User: The target is an HTH luxR-type domain-containing protein from Actinomycetota.

Target sequence: MLERGVPHPTSSQRQQEIRKAFDALTPRQREICALISEGLINEEIANQLTVEPASVKRAVTRILATLGLRNRTQIAIGWFKAGM

Starting minibinder: SYVERARDLFRDVQKNLREAEEDGEDPESRLDLVDDLEQWLMNRIKQLAEREEDEEAAEILRELRRAFRKFFRRQRKKVERELEEEEEEEASQ

Model: All structures here, and every verdict on whether binding rises, falls or holds, come from computation rather than measurement.

User: What happens in a trial with R to E at position 5, D to N at 12 and N to D at 16 of the binder?

Model: Computed binding goes down sharply, and no reliable complex emerges. In the parent, the best design so far, R5 forms a salt bridge with target E44, and N16 hydrogen-bonds to target N71 and Q74. Glutamate would face a like charge, and aspartate lacks asparagine's hydrogen-bond donor, so either could be responsible.

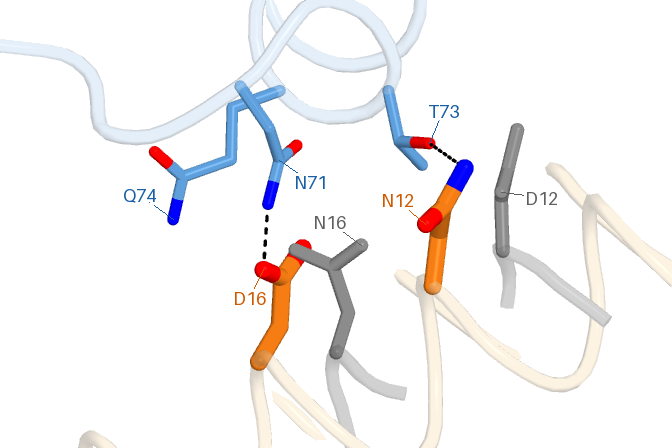
N to D at 16 and D to N at 12 near target N71, T73 and Q74, with old side chains gray, new ones orange and target residues blue. Throughout, dashed lines are the polar contacts of just the one model drawn; the description keeps to bonds found in a majority of the models.

User: What about D to Y at position 12 with Q to K at 39?

Model: This pair is predicted to weaken binding greatly, leaving the binder's placement uncertain. The parent's D12 only grazes target T73, and its Q39 grazes target F80. Tyrosine may crowd the site, but such light contacts explain little.

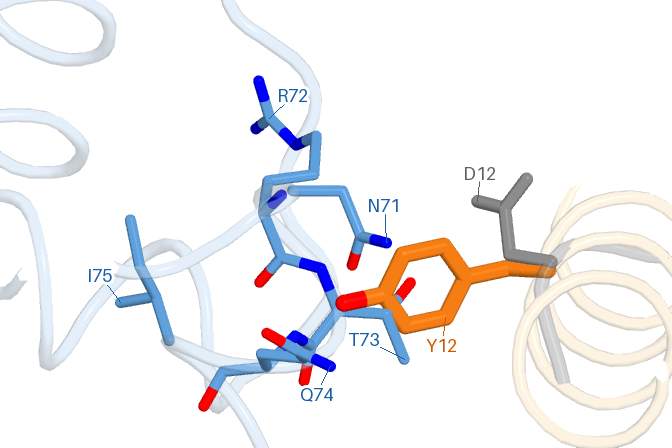
D to Y at 12, overlaid on the parent's pose, near target N71, T73 and Q74.

User: And N to W at position 16, E to D at 19 and N to D at 43?

Model: Computed binding drops steeply, again without a dependable pose. Tryptophan may be too large for N16's polar site, and aspartate shortens the side chain that pairs with target R70. The third substitution adds a charge where binder N43 rests against target F80.

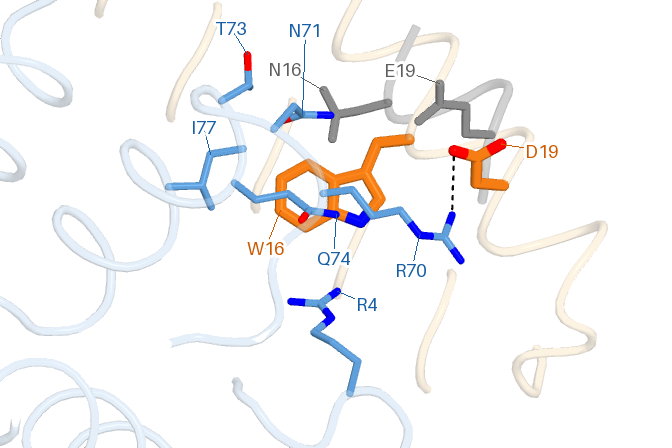
N to W at 16 and E to D at 19 near target R70, N71 and Q74.

User: Suppose we take R to M at position 5, W to Y at 40 and R to I at 44?

Model: Predicted binding is far weaker, with no credible docking. The parent's W40 lies against target T73, A76, I77 and F80 and hydrogen-bonds to the backbone of target S37, a double job that tyrosine may not match. Neither methionine nor isoleucine can replace the arginines' polar links, to target E44 and the E38 backbone respectively.

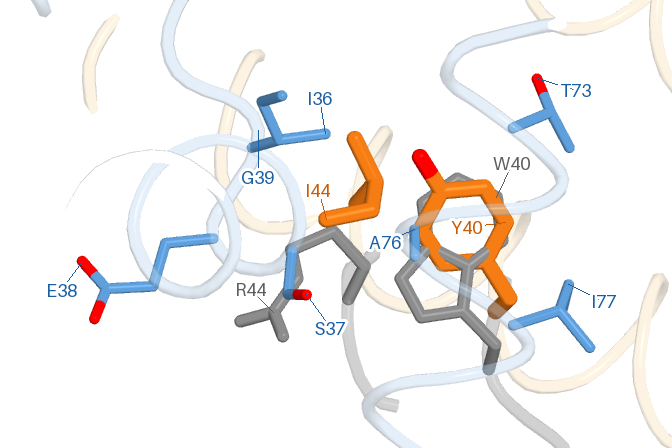
W to Y at 40 and R to I at 44 near target S37, E38, A76 and I77.

User: How does N to F at position 16 do with E to R at 28?

Model: Computed binding goes down. F16 touches target Q74 but loses asparagine's hydrogen bonds and its contact with target T73. R28 also gives up the contact E28 makes with target H8, so both losses may count.

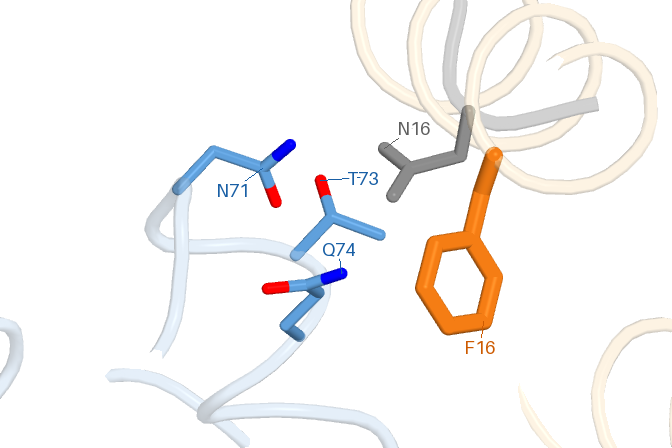
N to F at 16 beside target N71, T73 and Q74.

User: What of R to H at position 5, D to L at 12 and R to Q at 44?

Model: Together they are predicted to weaken binding severely, and the pose is unresolved. Histidine is short and mostly uncharged, probably a poor partner for target E44. The effects of the other two substitutions cannot be separated out.

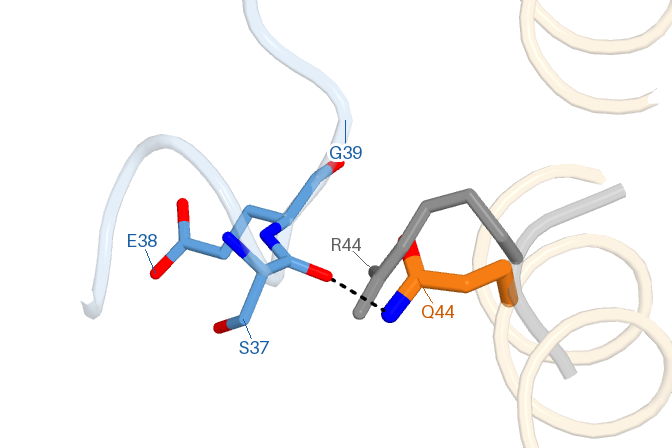
R to Q at 44 beside target S37, E38 and G39.

User: And R to K at position 5, N to Q at 16 and N to K at 43?

Model: Computed binding falls, and the starting design remains the parent. K5 keeps the salt bridge to target E44 and adds a hydrogen bond to the target's G39 backbone, while K43 still meets target F80. Q16 keeps the bond to target N71 but loses the one to Q74, perhaps because it is longer.

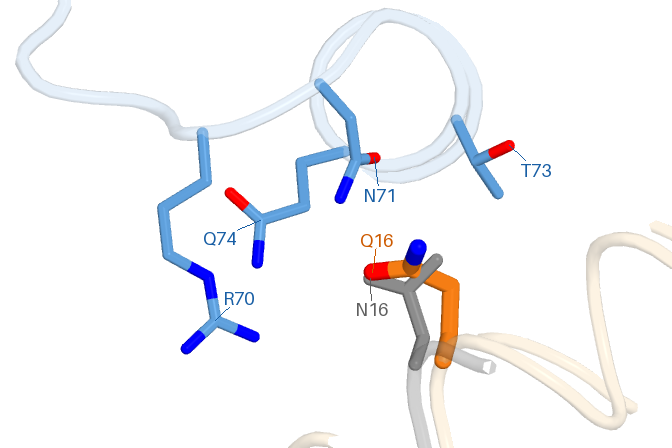
N to Q at 16 near target N71, T73 and Q74.

User: What comes of E to R at position 4, L to A at 37 and Q to R at 39?

Model: Computed binding goes up, making this the new parent. Binder position 4 makes no lasting target contact either way, and 39 still just brushes target F80. A37 touches target I77 less than leucine does. A smaller side chain might let the helix settle better, but the contacts don't explain the gain.

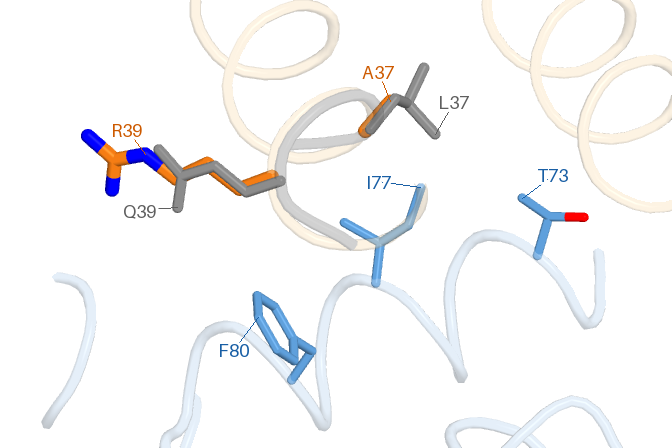
L to A at 37 and Q to R at 39 near target I77 and F80.

User: From there, what about D to N at position 26, R to W at 44 and E to K at 90?

Model: These are predicted to weaken binding a great deal. The parent's R44 hydrogen-bonds to the backbone of target S37, whereas W44 bonds to that of E38 and lies against E38 and G39. The broad ring may fit awkwardly despite that contact, though binder positions 26 and 90, which have no stable target partner, could act indirectly.

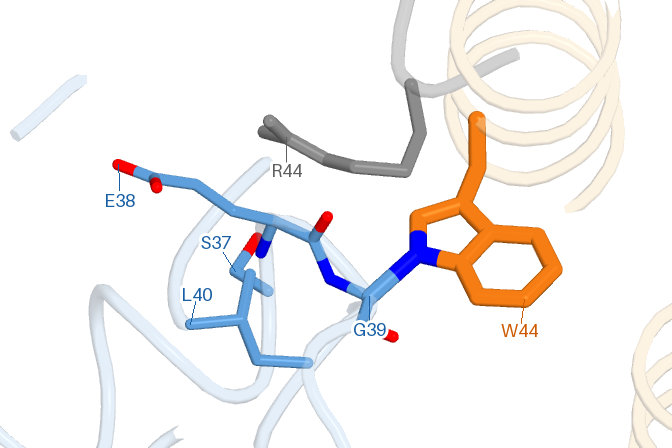
R to W at 44 beside target S37, E38 and G39.

User: How about R to F at position 5 with E to T at 86?

Model: Computed binding plunges, and no trustworthy pose remains. Phenylalanine can supply neither R5's salt bridge to target E44 nor its hydrogen bond to the target's G39 backbone. That is the likelier cause, since binder E86 has no regular target contact.

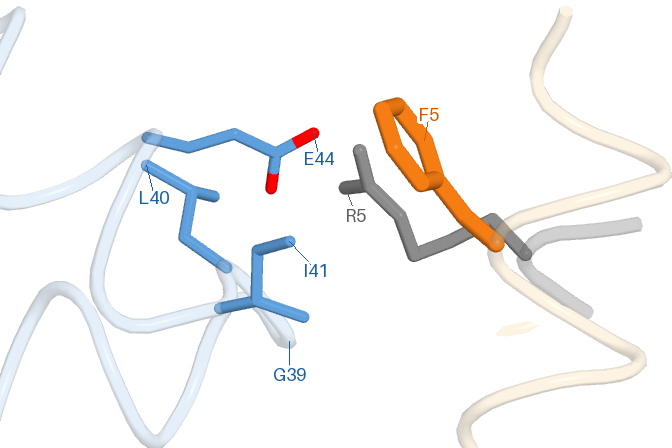
R to F at 5 near target G39 and E44.

User: And V to A at position 34, R to N at 44 and L to N at 48?

Model: The set is predicted to strengthen binding greatly, and all three carry forward. N44 hydrogen-bonds to the backbone of target E38 instead of S37, and no longer presses against E38. Binder R5 gains a bond to that same backbone and contact with target G39. A compact amide may leave R5 more room, but binder positions 34 and 48 could also contribute without contacting the target.

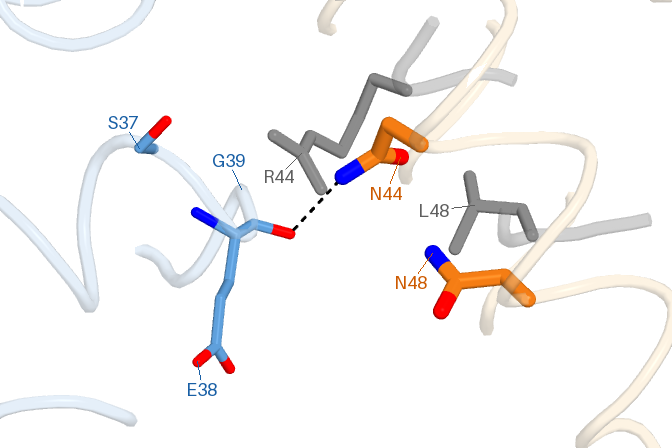
R to N at 44 and L to N at 48 near target S37, E38 and G39.

User: What does R to H at position 39 do with F to W at 71?

Model: Computed binding rises, so this becomes the parent. H39 only skims target F80, as arginine does, and binder W71 makes no persistent target contact. Elsewhere, binder E28 meets target H8, and binder D32 hydrogen-bonds to H8 and touches target R14, while R5 loses its newly gained contacts. This suggests a small shift in how the binder sits.

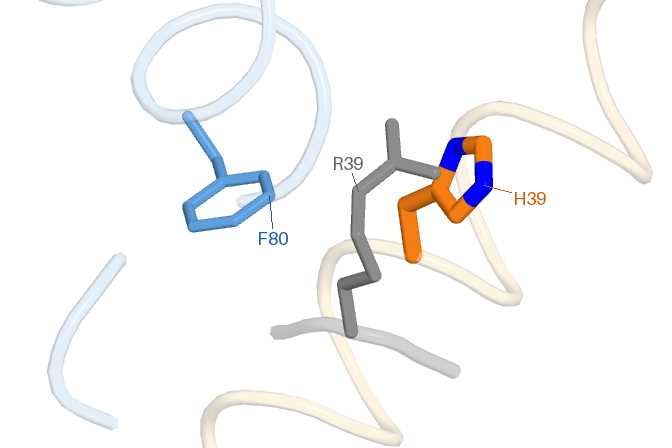
R to H at 39 beside target F80.

User: Then R to W at position 5, E to D at 28 and D to N at 32?

Model: There is a large fall in computed binding, with no convincing complex. Tryptophan removes the charge facing target E44, and asparagine removes the one with which D32 pairs with target R14. The shorter D28 may also struggle to reach target H8.

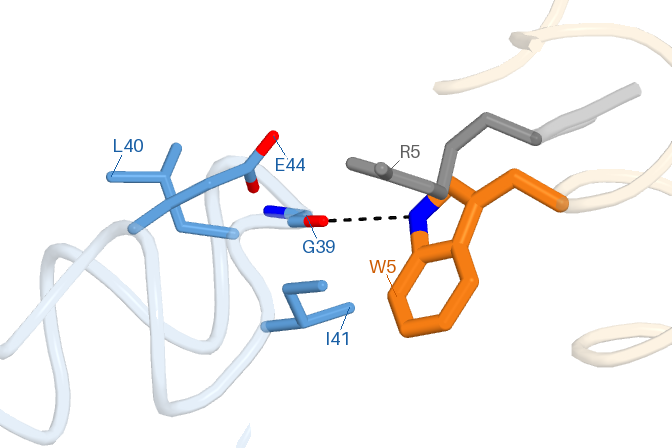
R to W at 5 near target G39 and E44.

User: What about E to Q at position 28 and L to D at 33?

Model: They are predicted to weaken binding substantially. Q28 still lies against target H8, but D33 grazes target R14 instead of I77, and binder A37 loses the contact it has with I77 in the parent. Trading leucine for a charge may disturb this nonpolar patch or the binder's own packing.

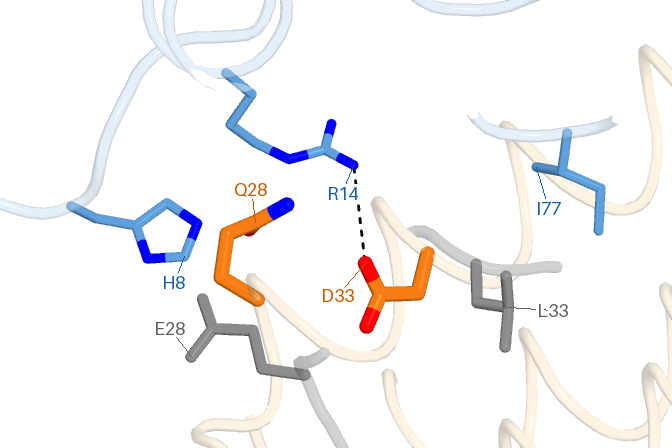
E to Q at 28 and L to D at 33 near target H8, R14 and I77.

User: And D to E at position 8 with A to V at 34?

Model: Computed binding goes down. Neither position holds a target contact, yet binder D32 loses its hydrogen bond to target H8, and binder A37 its contact with target I77. Restoring valine may nudge the helix that carries both, although E8 could play a part.

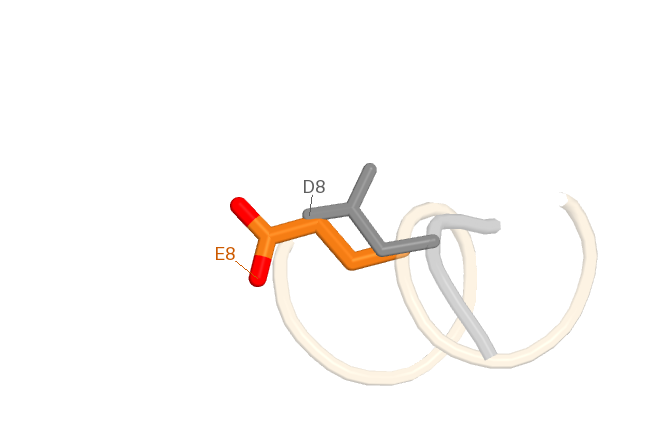
D to E at 8, with no target residue close enough to draw.

User: How do D to N at position 12 and N to Q at 16 fare?

Model: Predicted binding weakens markedly. N12 brushes target T73 just as aspartate does. The parent's N16 hydrogen-bonds to target R70 and N71, and Q16 keeps only the N71 bond. Binder R5 shifts its backbone bond from target G39 to E38, and binder E28 and D32 lose contacts with target H8, so the longer amide may displace the binder.

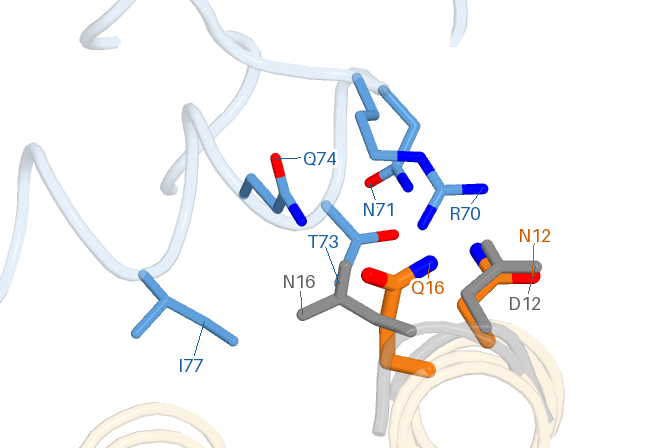
N to Q at 16 and D to N at 12 near target R70, N71 and T73.

User: What about N to S at position 16 and A to L at 37?

Model: Computed binding goes down heavily, and the parent stays. S16 hydrogen-bonds to target N71 and T73 but not R70. L37 contacts target I77, and binder D36 now does too, but binder E28 and D32 lose contacts around target H8 and R14. Serine may be too short, or leucine may prop the helix away.

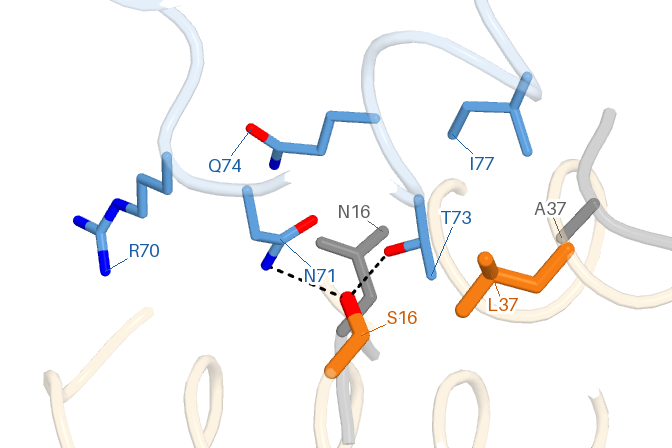
N to S at 16 and A to L at 37 near target R70, N71, T73 and I77.

User: Which design is best overall, and what does this target want?

Model: The best comes from the trial with R to H at 39 and F to W at 71. Its interface is confidently modelled, and its predicted binding is far stronger than the start's. It also carries R4, A34, A37, N44 and N48.

Final sequence: SYVRRARDLFRDVQKNLREAEEDGEDPESRLDLADDAEHWLMNNIKQNAEREEDEEAAEILRELRRAFRKWFRRQRKKVERELEEEEEEEASQ

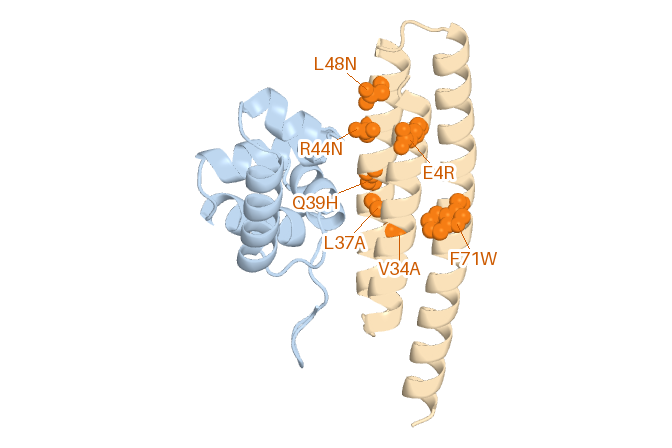
The final complex, with the target pale blue, the binder pale orange and side chains that differ from the start as orange spheres.

The predictions favor binder W40 across target A76, I77 and F80, with a hydrogen bond to the target's S37 backbone, and binder N43 also against F80. They favor a long, positive side chain at binder position 5 for target E44, and asparagine at 16 for target R70, N71 and T73, since every trial replacing either original residue lowers computed binding.

Acidic binder residues line the rest: D23 and E25 pair with target R70, D32 and D36 with target R14, and D36 with target K81, while E28 and D32 meet target H8 and E19 bonds to target N71. The favored designs have alanine at binder positions 34 and 37 and a compact amide at 44 for the target's E38 backbone.

The predictions argue against neutral or acidic residues at binder position 5, aromatic rings at 16 or 44, and a charge at 33. Because every trial combines substitutions, each of these preferences is an inference.